Target, a viral lysozyme: MYTQLKERIKQHEGFRRSIYSDSLGFATIGYGHLVLPTDNFVEGVEYTKEELDAVFDNDFQIALTSAQELLEEIEVPETVLGVIVEMCFQLGKPRVMKFKKMWAAIEQQDWNTAANEMIDSAWHKQTTSRCEELAETMRSA

Starting design, a 76-residue minibinder: QLEKIITFLRGYRDWYREALKRLRKLKEKKKKAKKKKDDDSDDEIDDLSIKIESSEDRIEHMEILYERDLFKLLAQ

Modelled complex:
């Protein structure tokens, strides 16, 4: 059901078969997966795409659940749900929740304002192209 | 069993210690950059502010993952 959204996220996150440090210094592997203390990944070991796809599917489910929780009681087009899911995947639920002006616009079905608020953010400075692509999808809802 | 719970808690404790250490270092760098107060310092201050906020958000997100994983462990 979410095949195209998953492929879009995978494209933006990239794919690494061994542990690396992200821009904040946190251990990361696969498709942008933050290595958890309960994971058993070992430095210097290359893991299979199949193993890391399974990890991605779990991370995607967390993001989907997060997006659904944030959108509870708000009717939105499927494309807007996809935007929120990808934001939750990249940024985490707590950060997406802090986009108060974006959320106010979404509650008013004002997709243009919601997109503008996505652009007016530190997120836009951090990942400019990704943020602009998602804002355009939001604007076009 | 208690041994699994202790291992789980120690793993997350160690993660948080390291994350907070890195956050403190970022805040220290920002403080030093503010003392310079030149044009290069303004760009550095902006970059550090973004990293600090992102690090704080990552730590908050880990608290959600921690609670979910703890709940799963206790339900076993």
């Amino acid at each position: 059901m979410y095949t195209q959204l998953k492929e879009r996220i995978k494209q933006h996150e990239g794919f690494r078969r061994s542990i690396y440090s992200d821009s904040l210094g946190f251990a990361t592997i696969g498709y942008g997966h933050l290595v958890l203390p309960t994971d058993n990944f070992v430095e210097g070991v290359e893991y299979t795409k199949e193993e890391l796809d399974a990890v991605f599917d779990n991370d995607f489910q967390i993001a989907l659940t997060s997006a659904q929780e944030l959108l509870e009681e708000i009717e939105v087009p499927e494309t807007v749900l996809g935007v929120i899911v990808e934001m939750c995947f990249q940024l985490g639920k707590p950060r997406v929740m802090k986009f108060k002006k974006m959320w106010a616009a979404i509650e008013q079905q004002d997709w243009n304002t919601a997109a503008n608020e996505m652009i007016d953010s530190a997120w836009h400075k951090q990942t400019t192209s990704r943020c602009e692509e998602l804002a355009e999808t939001m604007r076009s809802a | 069993q208690l041994e699994k719970i202790i291992t789980f808690l120690r793993g997350y404790r160690d993660w948080y210690r390291e994350a907070l250490k890195r956050l403190r270092k970022l805040k220290e760098k920002k403080k030093k950059a503010k003392k310079k107060k030149d044009d290069d310092s303004d760009d550095e201050i902006d970059d550090l502010s973004i990293k600090i906020e992102s690090s704080e958000d990552r730590i908050e997100h880990m608290e959600i993952l921690y609670e979910r994983d703890l709940f799963k462990l206790l339900a076993q």

The binder met the site with two helices. Helix 1 lay against target G25, F26, P37 and T38, while helix 2 ran past target L24, L34 and L36 and reached a basic patch around R95 and K98. Every structure and binding outcome here came from computation, with nothing measured in an experiment.

## Round 1: position 12

The starting design was the first reference, meaning the best design so far. The first substitution was Y to L at position 12, where the helix 1 tyrosine rested on target P37. Computed binding went down. Leucine still reached that proline, but binder W15 lost contact with it. Aromatic rings often stack well on proline, which may explain why leucine was a poor replacement.

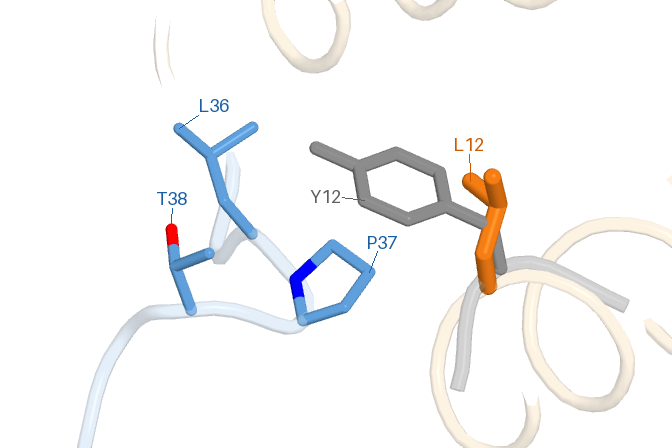
Y to L at position 12 near target L36, P37 and T38, with the old side chain gray, the new one orange and target residues blue. Here and below, any dashes link polar atoms that lie close in one sampled model; the text follows the consensus of the predictions, so the two can differ.

## Round 2: position 60

E to N at position 60 replaced a helix 2 glutamate that touched target P94 and formed a salt bridge with target K98. The variant came out behind in the prediction. Asparagine kept the proline contact, so the lost charge pairing was the likely cost.

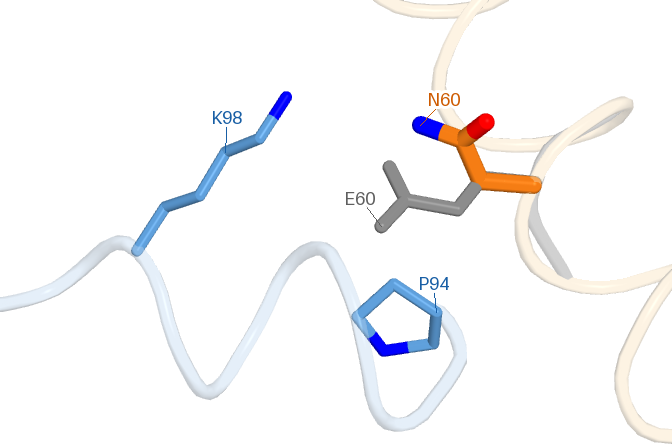
E to N at position 60, beside target P94 and K98.

## Round 3: positions 8, 51 and 55

This round combined F to R at position 8, K to R at position 51 and S to Q at position 55. The phenylalanine had contacted target T38, the lysine lay against target L24, and the serine grazed that leucine. The combination was predicted to bind more weakly.

Binder R8 still met target T38, and binder Q55 touched target F26 and hydrogen-bonded to the target L24 backbone. However, binder R51 had no stable partner, binder W15 left target P37, and binder D69 lost its hydrogen bond to target T38. No single substitution could be blamed.

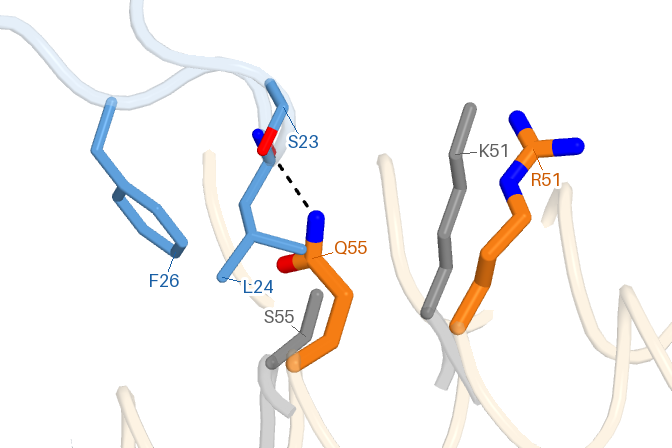
S to Q at position 55 and K to R at position 51, with target S23, L24 and F26.

## Round 4: position 65

L to Y at position 65 enlarged a helix 2 residue that only brushed target L36 and I62. Computed binding went up, and this became the reference. The tyrosine settled against both residues and hydrogen-bonded to target D59, while binder R68 gained a hydrogen bond to target N58. The ring probably filled hydrophobic space that leucine had left open, with its hydroxyl suiting the acidic edge.

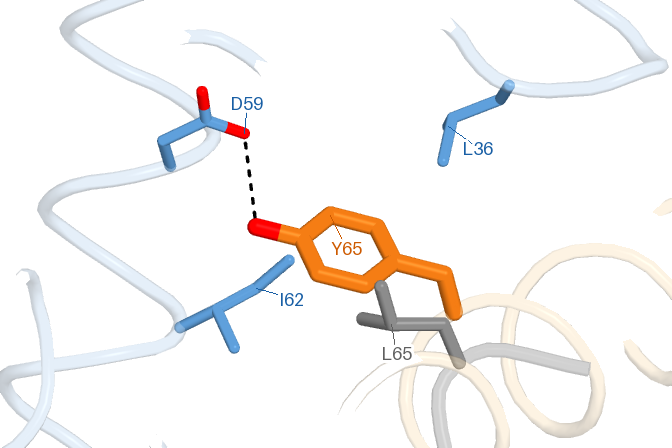
L to Y at position 65, among target L36, D59 and I62.

## Round 5: position 62

M to G at position 62 removed a side chain lying on target L34 and L36. Predicted binding was essentially unchanged, and methionine stayed. Glycine hardly reached target L34, but binder Y12 picked up target L36 and binder I64 met target G92. Those gains may have offset losses here and elsewhere.

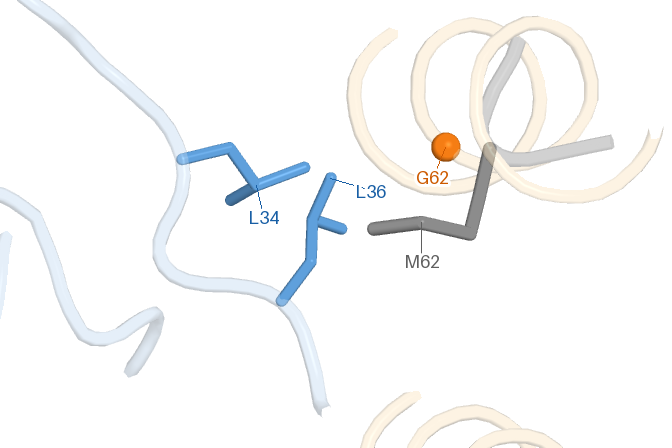
M to G at position 62, facing target L34 and L36.

## Round 6: positions 50, 61 and 69

Helix 2 received I to T at position 50, H to Y at position 61 and D to L at position 69. The old residues had contacted target Q126, G92 and T38 respectively, the last with a hydrogen bond. This design came out far behind in the prediction. It could not be placed reliably on the target, leaving no new contacts to interpret and no way to single out a cause.

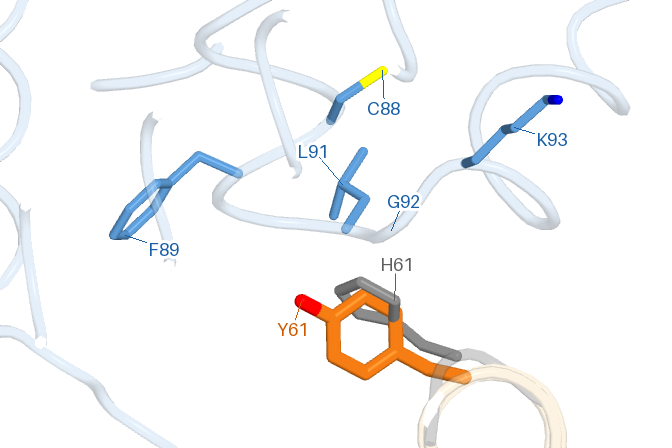
H to Y at position 61, with target F89, L91 and G92.

## Round 7: positions 8, 54 and 55

F to Q at position 8 came with S to Q at position 54 and S to I at position 55. Binder F8 had touched target T38, binder S54 met target L24 and hydrogen-bonded to target Q126, and binder S55 skimmed target L24 and F26. Together they sent computed binding down.

The new residues all touched their predecessors' partners, but the hydrogen bond at position 54 disappeared. So did the links from binder W15 to target P37 and from binder R68 to target N58. These losses may have outweighed the closer fit at position 55.

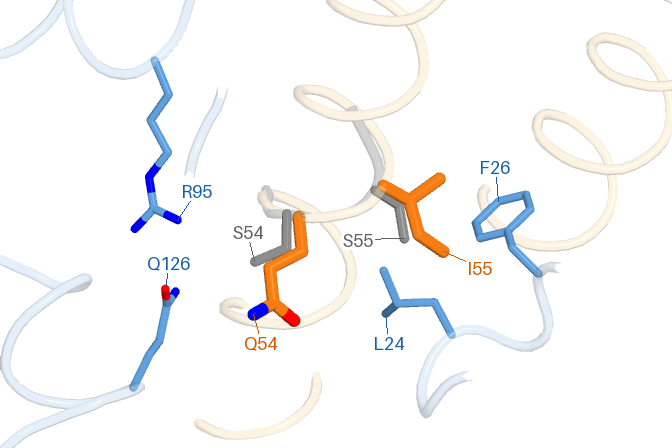
S to Q at position 54 and S to I at position 55, near target L24, F26, R95 and Q126.

## Round 8: position 64

I to Q at position 64 changed a residue in only glancing contact with target I62, S66, K93 and P94. The design was predicted to bind more tightly and became the reference, with binder Y65 retained. Glutamine hydrogen-bonded to target S66 and the target K93 backbone. An amide apparently suited polar groups that isoleucine could not engage, even though binder D57 lost its salt bridge to target K98.

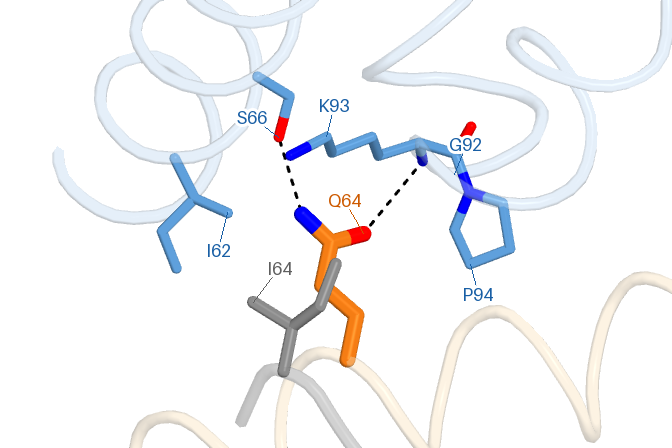
I to Q at position 64, among target I62, S66, K93 and P94.

## Round 9: positions 54, 57 and 61

The substitutions were S to A at position 54, D to G at position 57 and H to K at position 61. Serine had contacted target L24 and Q126, aspartate paired with target R95, and histidine sat against target L91 and G92. The set came out ahead in the prediction, and all three were carried into the reference.

Alanine kept only the target L24 contact. Glycine scarcely met target R95, but binder E53 took over the salt bridge and touched target A122. Lysine stayed against target G92 and hydrogen-bonded to the target F89 backbone. Either new polar link could have helped, but the substitutions were not tested separately.

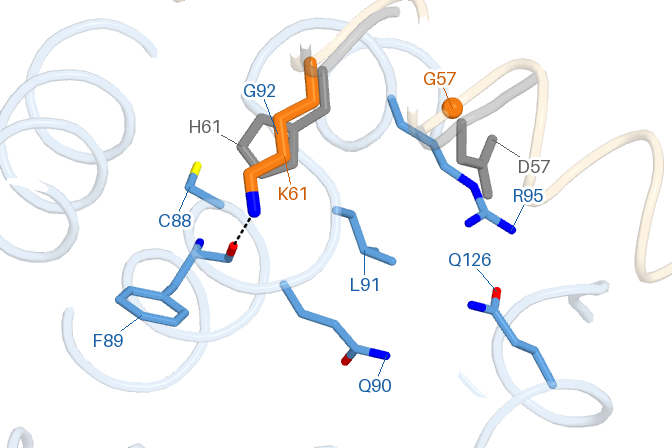
H to K at position 61 and D to G at position 57, with target F89, L91, G92 and R95.

## Round 10: position 26

L to I at position 26 altered a helix 1 residue with no lasting target contact. The prediction hardly moved, so the reference stood. Isoleucine also stayed off the interface, which probably explains the indifference.

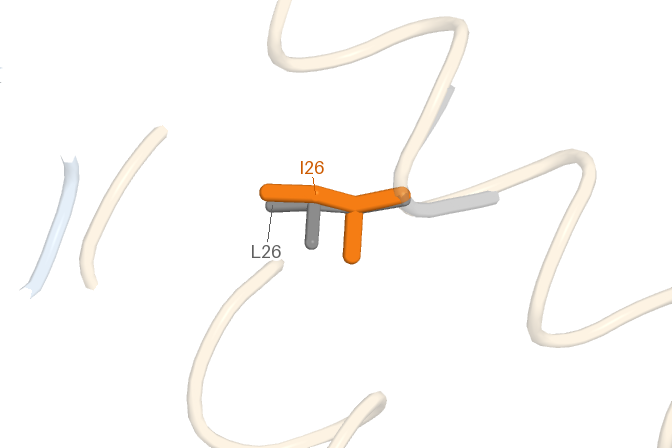
L to I at position 26, with no target residue near enough to draw.

## Round 11: positions 16, 50 and 58

Y to K at position 16 was joined by I to V at position 50 and R to K at position 58. The tyrosine had no consistent partner, and the isoleucine touched target K125 and Q126. The arginine formed a salt bridge with target D22 while lying on target F26 and L34. Computed binding held about level, and none was kept. Binder K16 remained unengaged, and the other two preserved their contacts, with valine adding target A122.

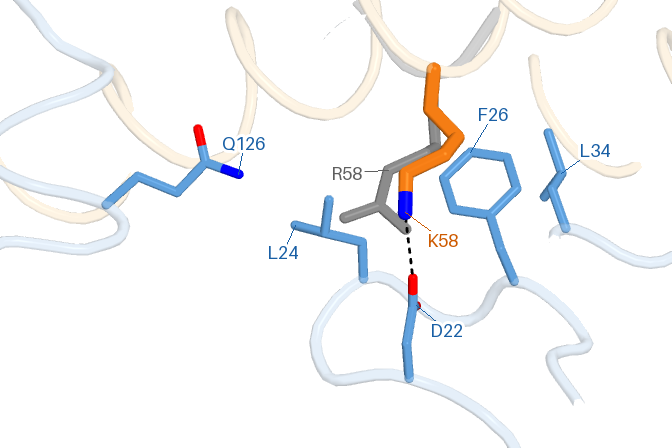
R to K at position 58, beside target D22, F26 and L34.

## Round 12: position 12

Y to V at position 12 put a small branched residue where the ring met target P37. The result was predicted to bind more weakly. Valine kept that contact, but binder Y65 lost its hydrogen bond to target D59, while binder D69 gained one to target T38. Like leucine, valine probably offered the proline a poorer surface.

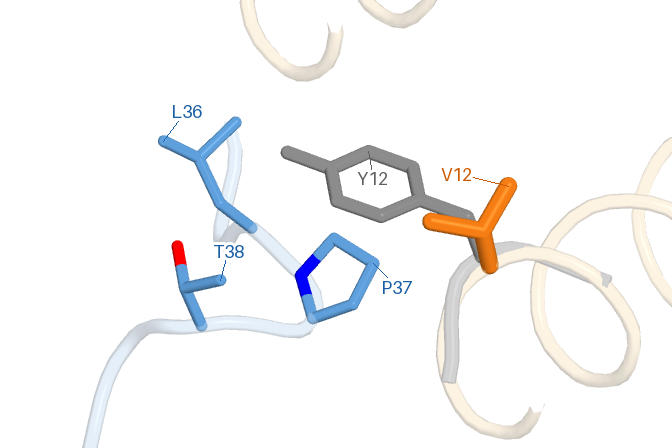
Y to V at position 12, near target L36, P37 and T38.

## Round 13: position 61

K to R at position 61 replaced the lysine that touched target G92 and bonded to the target F89 backbone. Arginine came out behind in the prediction. It hydrogen-bonded to the backbones of target C88, F89 and Q90, yet binder M62 lost target P37 and binder Q64 lost target P94. The bulkier group may have disturbed the surrounding fit, though the contacts gave no clear explanation.

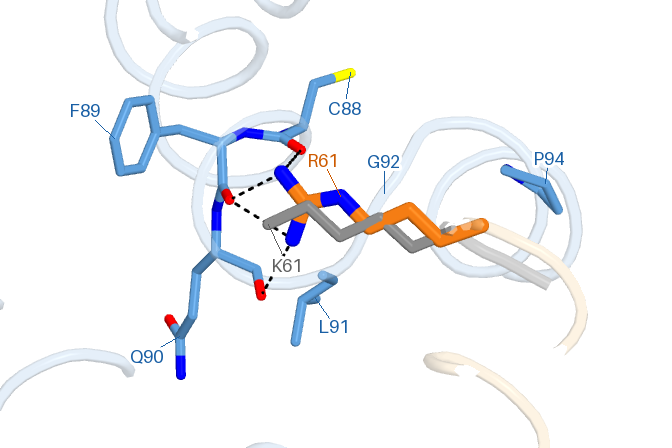
K to R at position 61, with target C88, F89, Q90 and G92.

## Round 14: position 58

R to K at position 58 was now made alone, at the residue contacting target D22, F26 and L34. Predicted binding stayed about the same, and arginine remained. Lysine reproduced the salt bridge and both nonpolar contacts, suggesting that either long, positive side chain would serve.

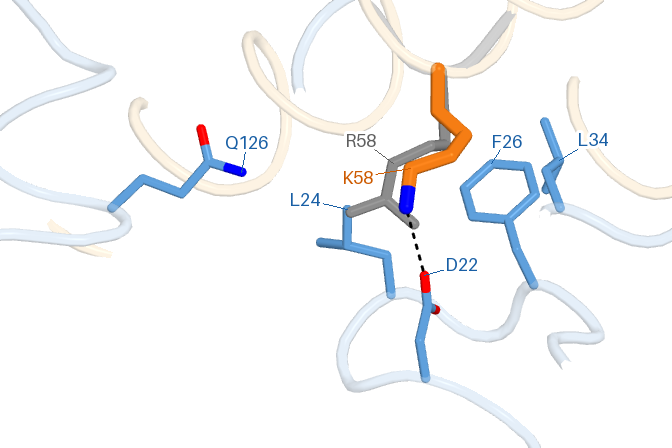
R to K at position 58, facing target D22, F26 and L34.

## Round 15: position 50

I to V at position 50, also alone, shortened the side chain against target K125 and Q126. The variant roughly tied with the reference in the prediction and was not adopted. Valine reached both residues, so the extra carbon seemed dispensable.

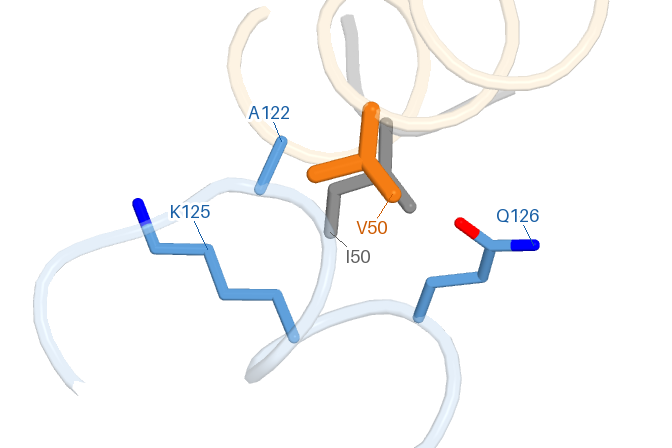
I to V at position 50, near target A122, K125 and Q126.

## Round 16: position 46

D to E at position 46 lengthened a helix 2 residue that had no regular target contact. Computed binding showed no real change, leaving the reference in place. Glutamate did form a salt bridge with target K125, but water may have competed for so peripheral a pair.

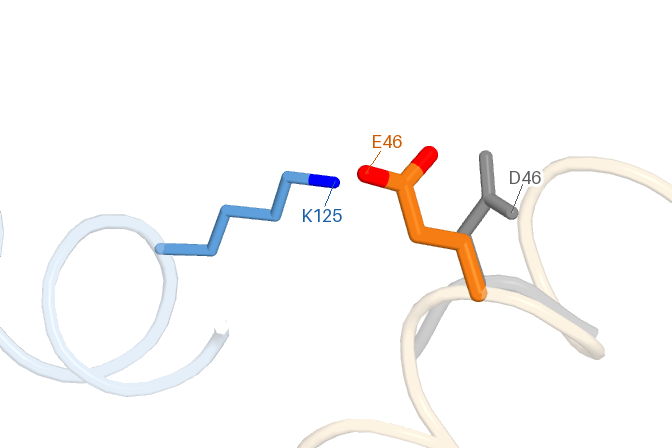
D to E at position 46, beside target K125.

## Round 17: position 12

Y to Q at position 12 exchanged the ring on target P37 for a flexible amide. Computed binding went down sharply. Glutamine still touched the proline, so the contacts did not explain the size of the drop. Plausibly this spot favored a broad nonpolar face, which leucine and valine supplied in part and glutamine supplied least.

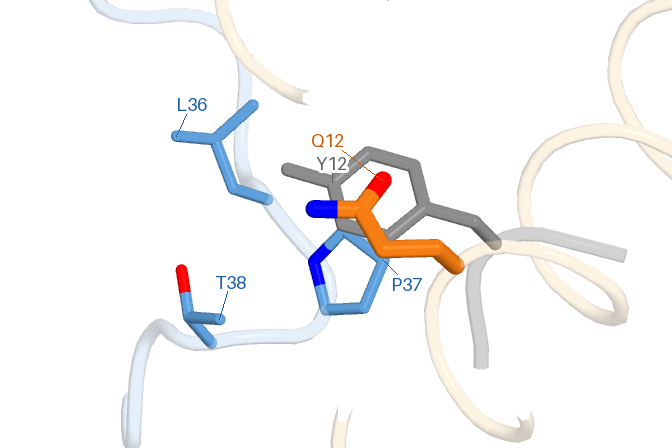
Y to Q at position 12, near target L36, P37 and T38.

## The resulting design

The best design was the reference from round 9, carrying A54, G57, K61, Q64 and Y65. It was predicted to bind far more tightly than the start, with a confidently modelled interface.

Final sequence: QLEKIITFLRGYRDWYREALKRLRKLKEKKKKAKKKKDDDSDDEIDDLSIKIEASEGRIEKMEQYYERDLFKLLAQ

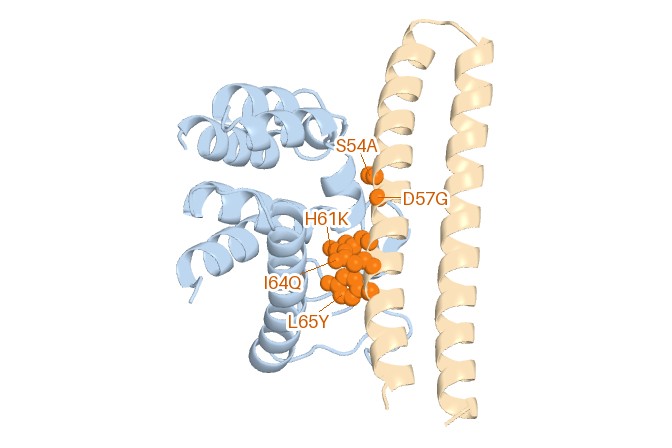
The final complex, with the target pale blue, the binder pale orange and side chains that differ from the start as orange spheres.

## What the predictions favored

The predictions favored tyrosine at binder position 12 against target P37, and another at 65 spanning target L36, I62 and D59. They also favored glutamine at 64 for target S66 and the K93 backbone, and glutamate at 60 opposite target K98. Lysine at 61, reaching the target F89 backbone, was favored as part of a set with small residues at 54 and 57, in which binder E53 paired with target R95.

Position 58 accepted arginine or lysine opposite target D22, position 50 accepted isoleucine or valine, and position 62 tolerated even glycine. The predictions argued against leucine, valine and especially glutamine at 12, asparagine at 60 and arginine at 61. They also disfavored both sets that changed positions 8 and 55, and strongly disfavored combining binder T50, Y61 and L69.